# Changing a minibinder against ribosomal protein uS17

The target was small ribosomal subunit protein uS17 from the Parcubacteria group, or possibly one domain of it.

Target sequence: MPKRELTGIIVSDAADKTVVVQIESLKQHPKYLRRYRSHKKYKAHDEKNEYKKGDLVVILESRPISKDKRWRVVRKVTHT

Starting binder sequence: QSIEEQLRINRRIVDALFNRLEYLADVAERMPDDEIDATNAQIDAVEAAIEAIAEEDDELERRLRQ

Modelled complex:
Amino acid sequence: MPKRELTGIIVSDAADKTVVVQIESLKQHPKYLRRYRSHKKYKAHDEKNEYKKGDLVVILESRPISKDKRWRVVRKVTHT
Amino acid sequence: QSIEEQLRINRRIVDALFNRLEYLADVAERMPDDEIDATNAQIDAVEAAIEAIAEEDDELERRLRQ
């Protein structure tokens, strides 16, 4: 089974080797048809401390690195 | 209490739960790091409550058509 990838914005880089990534998506409920925002944050591992607040990154699901860290940053999304 | 009345009650509850999700999205945007788990759990709980009511409404709607 492929590991899940999520894309989001780093909103915190204050902790050693850890970033907080915000994932926001617009959803529509299939029965009630109400559109709503889904807004969750995840802690992701950044082994080299190379990603900073404001970076758009991809995080990949992994085995828990610590009690509350189940993701790792795999790349920065660059745009022109 | 009729099936139709229960469906109306459930829709009001669901509408309030969707409003709660919008509130939690605003809160999550501004939340400090140490409240991440709690905020995610509240979002998950509200989503689960909506799904539980959706299942109840599906069953009520089936009964209404018998």
């Amino acid at each position: 089974m492929p590991k899940r990838e999520l894309t989001g914005i780093i909103v915190s880089d204050a902790a050693d080797k850890t970033v907080v990534v915000q994932i926001e998506s617009l959803k529509q409920h299939p029965k009630y048809l109400r559109r709503y925002r889904s807004h969750k944050k995840y802690k992701a591992h950044d082994e080299k401390n190379e990603y900073k607040k404001g970076d758009l990154v991809v995080i990949l699901e992994s085995r828990p690195i610590s009690k509350d860290k189940r993701w790792r940053v795999v790349r920065k999304v660059t745009h022109t | 209490q009729s099936i139709e009345e229960q469906l109306r009650i459930n829709r009001r509850i669901v509408d309030a739960l969707f409003n709660r999700l919008e509130y939690l999205a605003d809160v999550a945007e501004r939340m400090p790091d140490d409240e991440i788990d709690a905020t995610n759990a509240q979002i998950d709980a509200v989503e689960a409550a909506i799904e539980a009511i959706a299942e109840e409404d599906d069953e009520l709607e089936r009964r209404l058509r018998q």

All structures and binding changes here came from a computational model, not from measurements.

## Mutant 1: M31->V

The first change, M31->V, fell in the loop between the binder's helices, where M31 hydrogen-bonded through its backbone to target K41. Introduced into the binder, it improved the predicted affinity. V31 packed against K41 in place of that bond, and binder E22 gained contact with target Y36. A compact, branched side chain may have fitted the hydrocarbon stem of the lysine better than flexible methionine. This mutant became the template, the best design so far and the base for further changes.

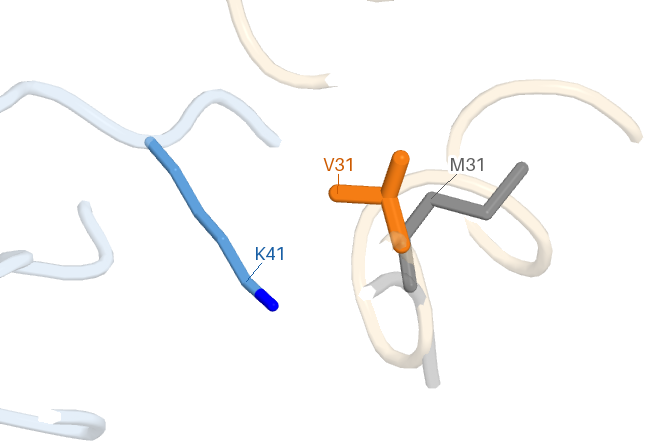
M31->V beside target K41, with the old side chain gray, the new one orange and the target blue. Dashes in these pictures mark polar contacts in a single prediction; the discussion ignores those that don't recur across predictions.

## Mutant 2: A28->V

A28->V enlarged a helix 1 residue that rested on target H39 and made a backbone hydrogen bond to target K41. Our model estimated that it boosted binding. V28 kept those contacts and also packed against target Q22, K40 and K41, so the added methyl groups probably filled space that alanine had left empty. Farther away, binder E47 gained a salt bridge to target K27 and a hydrogen bond to S38, while binder E22 and E29 lost some packing. V28 joined the template.

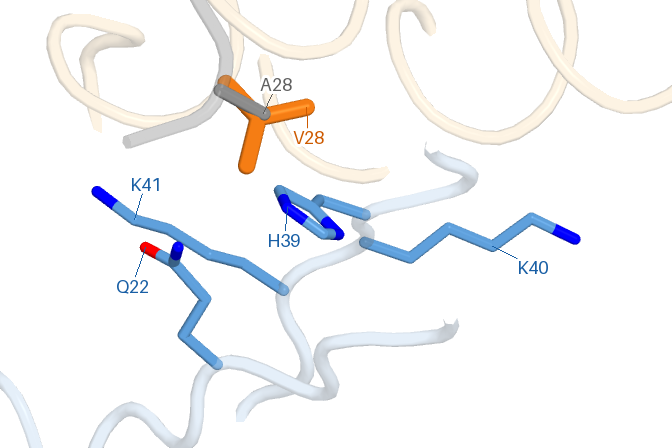
A28->V among target Q22, H39, K40 and K41.

## Mutant 3: V28->A, V31->P and P32->S

This mutant combined V28->A, V31->P and P32->S. Binder V28 sat against target Q22 and H39 through K41, V31 leaned on K41, and the loop residue P32 had no lasting partner. In this variant, the binder's predicted hold on the target was weaker. A28 only grazed K41, P31 hardly reached target V20 or K41, and S32 stayed free. The lost packing probably outweighed a new salt bridge from binder D33 to target K43, though no single change could be blamed. The template was kept.

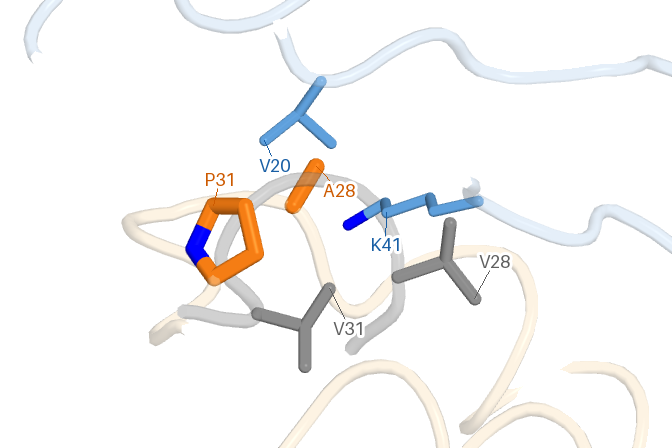
V28->A and V31->P near target V20 and K41, with the old binder laid onto the new pose.

## Mutant 4: V28->D, I36->W and E61->D

V28->D altered the same valine, alongside I36->W and E61->D in helix 2. Binder I36 had packed on target K41, and E61 had paired with target K31. The combination was computed to be highly unfavorable for binding and was dropped. D28 formed a salt bridge with K41 but lost valine's other partners, W36 lay against target V20, K41 and K43, and D61 kept the K31 pairing. Binder V31 came off K41. A charge in a snug site or the bulk of tryptophan could each have been responsible.

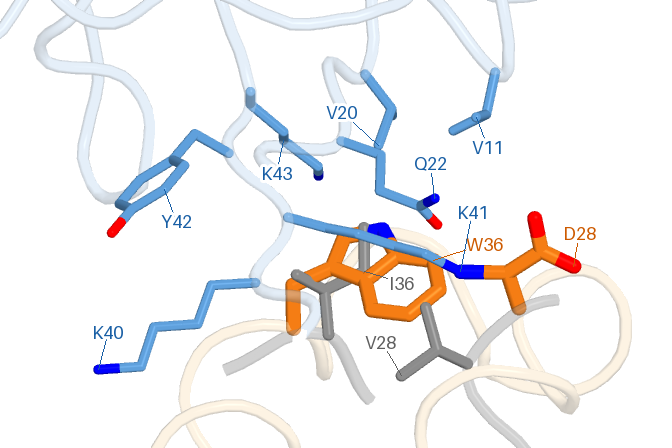
V28->D and I36->W with target V20, Q22, K40, K41 and K43.

## Mutant 5: D26->N

D26->N removed the charge from a helix 1 residue that formed a salt bridge with target R37. By the prediction, it likely made a looser binder than the template, which stayed as it was. N26 still hydrogen-bonded to R37. Since asparagine and aspartate are nearly the same shape, the negative charge was probably what mattered.

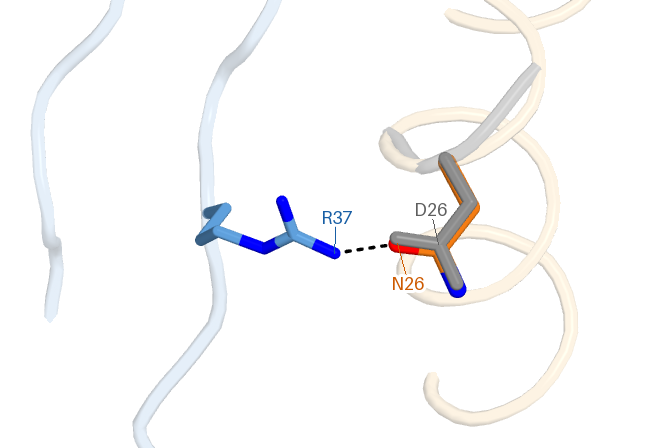
D26->N next to target R37.

## Mutant 6: V14->Y, F18->R and D37->Q

V14->Y and F18->R in helix 1 came with D37->Q in helix 2. Binder V14 touched target Y32, F18 nestled among target H29, Y32, R34 and Y36, and D37 only brushed target R70. Introduced together, the changes severely compromised the predicted affinity and were discarded. The model could not place the binder with confidence, so there were no new contacts to read. One plausible cause was swapping a well-packed ring for a positive charge beside R34, but that change was not tested alone.

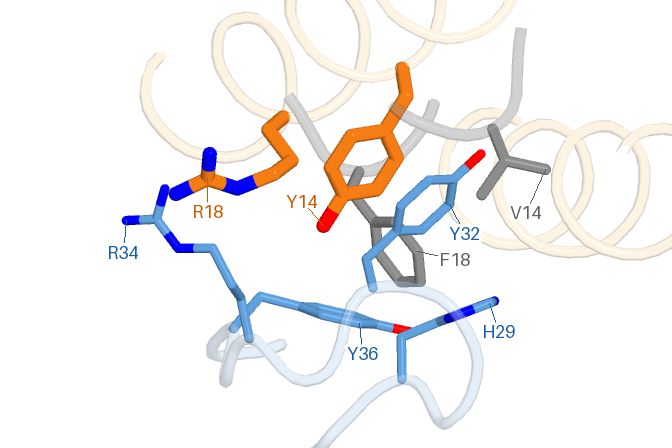
F18->R and V14->Y with target H29, Y32, R34 and Y36.

## Mutant 7: N19->D

N19->D added a charge in helix 1, where N19 hydrogen-bonded to target R34. Our model estimated that binding was essentially unchanged, and the template kept N19. D19 did form a salt bridge with R34, but the cost of pulling water away from a charged group may have cancelled the gain.

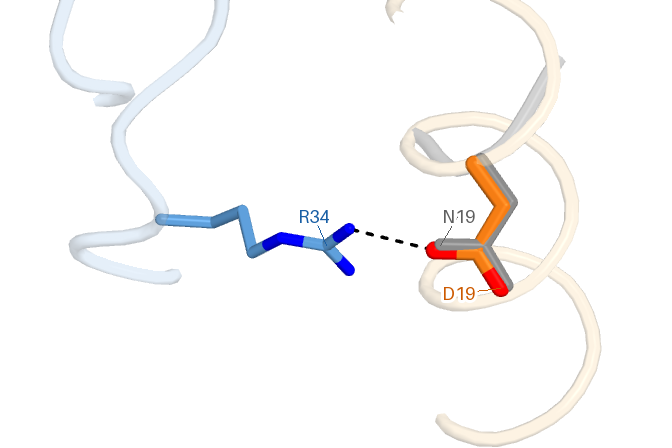
N19->D beside target R34.

## Mutant 8: D58->T

D58->T replaced a helix 2 aspartate that was salt-bridged to target K31. In this variant, the modelled hold on the target was about the same, so the template stood. T58 hydrogen-bonded to K31, which perhaps sufficed because binder E61 still offered that lysine a negative charge.

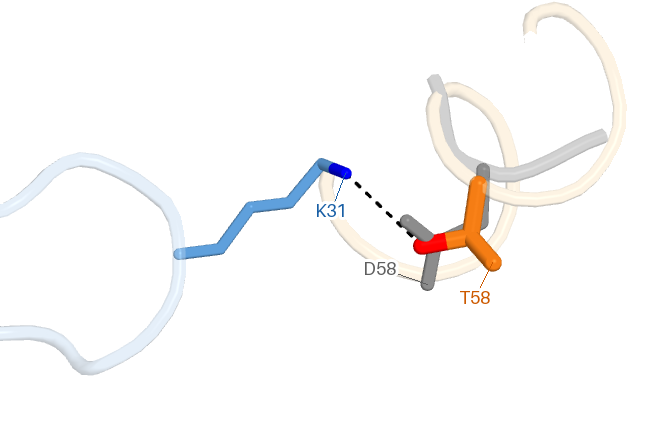
D58->T beside target K31.

## Mutant 9: A25->D

A25->D put an acid at a helix 1 position that lay against target R37 and H39. It was predicted to be unfavorable for binding and was not kept. D25 retained the packing, formed a salt bridge with R37 and hydrogen-bonded to the H39 backbone. However, binder E22 and D26 both lost their salt bridges to R37, and E22 also left the R37 backbone and paired with target R34. The new acid apparently competed with its neighbors for an arginine that was already well served.

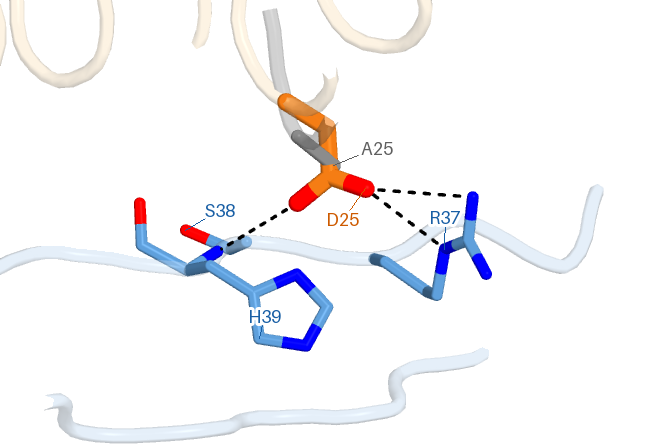
A25->D with target R37, S38 and H39.

## Mutant 10: E22->Q

E22->Q neutralized a helix 1 glutamate that held target R37 by a salt bridge and by hydrogen bonds involving the backbone. The model indicated that it likely made a looser binder than the template, so E22 stayed. Q22 still bonded to the R37 backbone and now packed on target Y36, but the salt bridge was gone, which probably explained much of the drop. Elsewhere, binder A25 and E29 gained contacts with target H39, while binder V31 lost target K41 and binder E47 lost target K27 and S38.

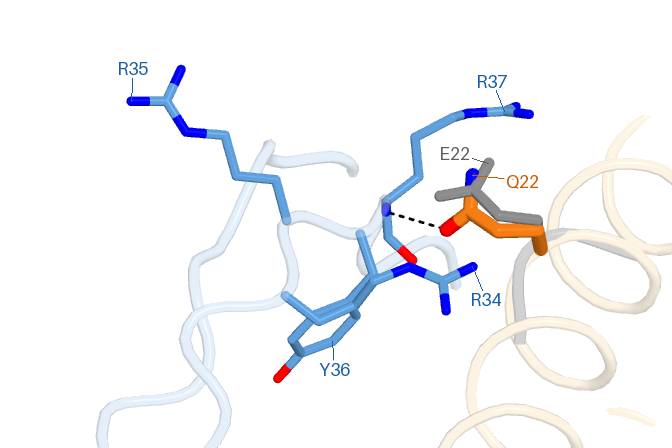
E22->Q alongside target R34, R35, Y36 and R37.

## Mutant 11: D15->L

D15->L placed a hydrophobic side chain in helix 1, where D15 only skimmed target R34. Introduced into the binder, it roughly conserved the predicted affinity and was not adopted. L15 was just as marginal a partner for R34, suggesting that this position lay too near the rim to matter much.

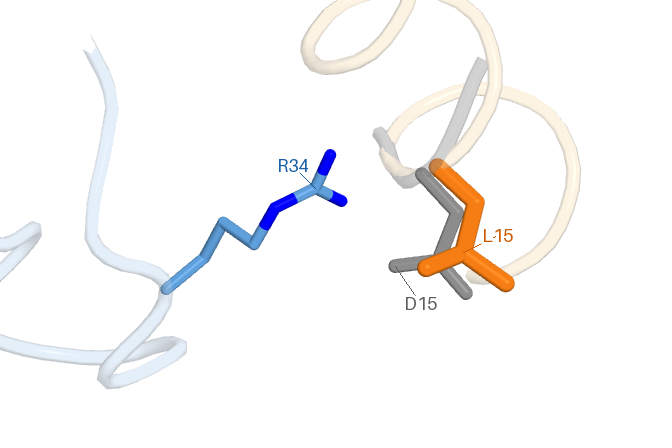
D15->L near target R34.

## Mutant 12: E22->Q, I50->R and I53->W

Here E22->Q was combined with I50->R and I53->W in helix 2. Binder E22 held target R37, I50 packed against target Y32, and I53 scarcely reached that tyrosine. In this variant, the computed hold on the target was far weaker, and the template was retained. The binder shifted: Q22 nearly lost R37, R50 lay on target H29, and W53 made little contact with Y32. Binder L21, V31 and E47 also lost contacts. The drop exceeded that of E22->Q alone, so one or both helix 2 changes probably added to the damage.

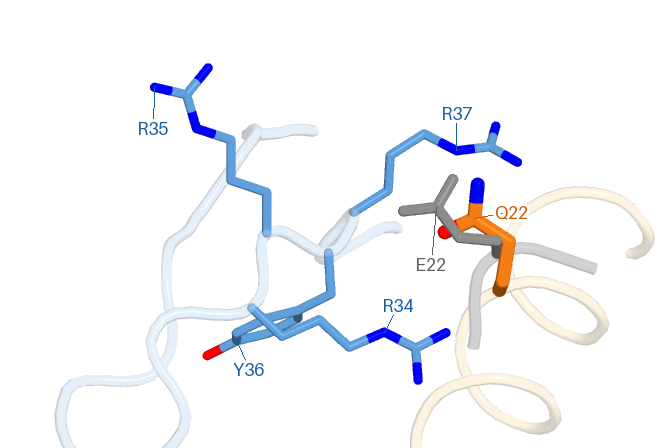
E22->Q in the combined mutant, with target R34 through R37.

## Mutant 13: N40->Q

N40->Q lengthened a helix 2 side chain that packed on target K40 and hydrogen-bonded to the backbone of target K41. In this variant, the binder's predicted grip was much weaker, so N40 stayed. Q40 bonded to the backbone of target H39 instead, binder V28 and I43 came off K40, and V31 came off K41. A strand backbone has little freedom to follow a moving partner, so one extra methylene probably misplaced the amide and disturbed the surrounding packing.

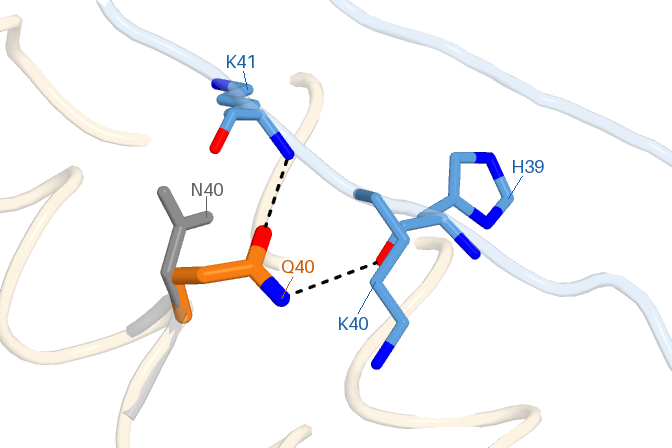
N40->Q with target H39, K40 and K41, the old binder being laid onto the new pose.

## Mutant 14: E22->M

E22->M exchanged the glutamate bonded to target R37 for a nonpolar residue of similar length. The change was modelled as unfavorable for binding and was left out. M22 lay against target Y36 and R37 without the salt bridge or hydrogen bonds. As with glutamine, added packing seemed unable to replace the carboxylate.

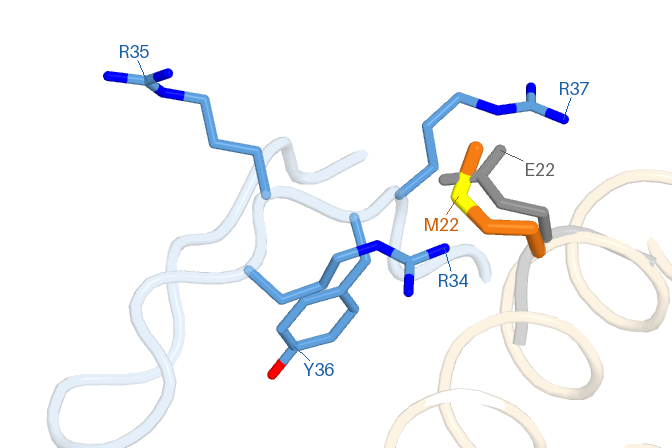
E22->M alongside target R34, R35, Y36 and R37.

## Mutant 15: V27->Q, E35->A and E51->D

V27->Q in helix 1 came with E35->A and E51->D in helix 2. Binder V27 and E35 had no consistent target contact, while E51 hydrogen-bonded to target H29. By the prediction, the set likely made a tighter binder than the template. Q27 and A35 remained off the interface, and D51 kept the H29 bond. Binder E47 gained packing on target Y36 and I50 on H29, while V31 traded its packing on target K41 for a backbone hydrogen bond. The shorter acid may have let helix 2 settle closer, but the changes were not separated. All three entered the template.

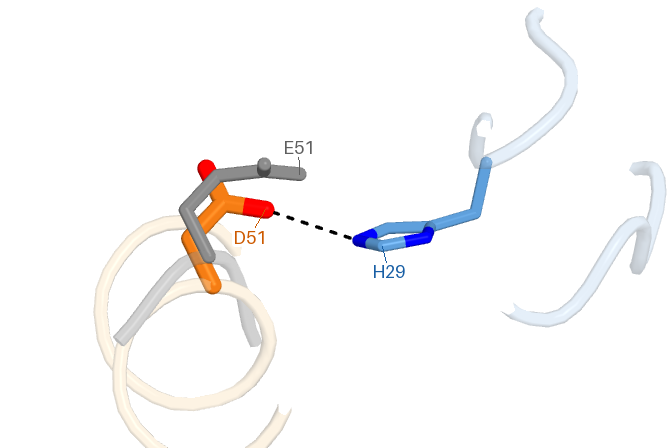
E51->D beside target H29.

## Mutant 16: E29->D, V31->Y and E61->A

This mutant carried E29->D, V31->Y and E61->A. Binder E29 in helix 1 and V31 in the loop made backbone hydrogen bonds to target K41, and E61 paired with target K31. Introduced together, the changes compromised the predicted affinity and were not carried forward. D29 only brushed target Q22, Y31 packed on K41, and A61 had no stable partner. Binder V28 also lost target K40. These losses probably outweighed new contacts from binder R11 to target Y32 and from binder E47 to target Y36.

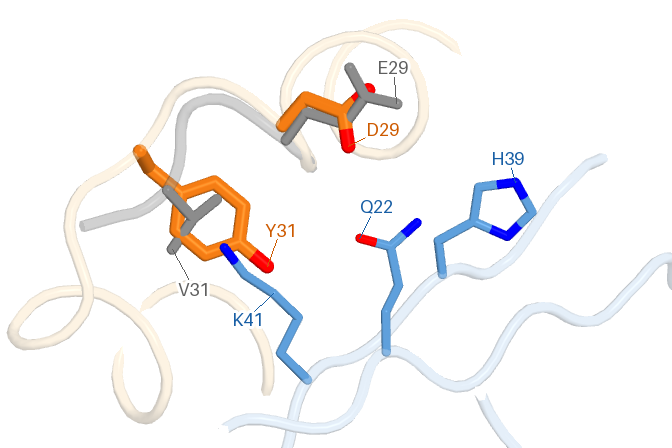
V31->Y and E29->D with target Q22, H39 and K41.

## Mutant 17: E61->D

E61->D shortened the helix 2 acid that paired with target K31. Our model estimated that it left binding about the same, and the template was unchanged. D61 kept the salt bridge, presumably because the flexible lysine could adjust, although binder V28 lost its packing on target K41. This hinted that the other changes had caused the drop in mutant 4.

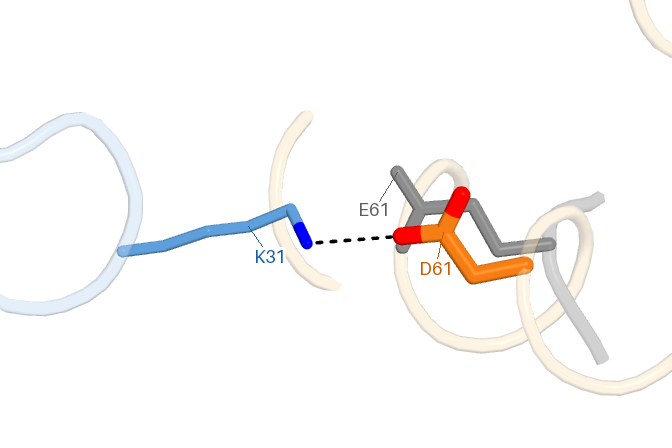
E61->D beside target K31.

## The final design and what the target wants

The best design was mutant 15, which carried V27->Q, A28->V, M31->V, E35->A and E51->D. It had a confidently modelled interface and was predicted to bind far better than the start.

Final binder sequence: QSIEEQLRINRRIVDALFNRLEYLADQVERVPDDAIDATNAQIDAVEAAIDAIAEEDDELERRLRQ

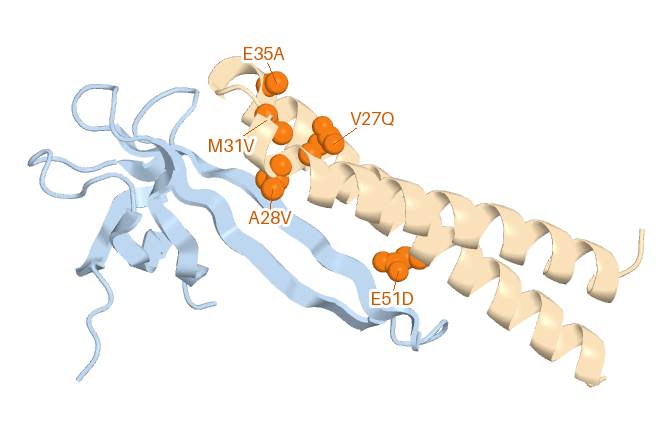
The final complex, with the target pale blue, the binder pale orange and the side chains that differ from the start as orange spheres.

Around target H39 through K41, the predictions favored a close fit: valine at binder positions 28 and 31, and asparagine at 40 to meet the strand backbone. At target R37, they favored acids at binder 22 and 26 with a small alanine at 25. Binder V14, F18, L21 and I50 covered the aromatic patch of target H29, Y32 and Y36, where hydrophobic side chains appeared preferable, though the evidence came only from combined changes. Binder D44, E47, D58 and E61 paired with target lysines, and D51 bonded to H29. Positions 15, 19, 58 and 61 tolerated the single changes tried.

The predictions argued against lengthening binder N40, neutralizing E22 or D26, or crowding them with another acid at 25. Less certainly, they disfavored charges at the packing positions 18, 28 and 50, and large aromatics at 14, 31, 36 and 53. Although this surface was rich in lysine and arginine, a new salt bridge did not by itself improve predicted binding.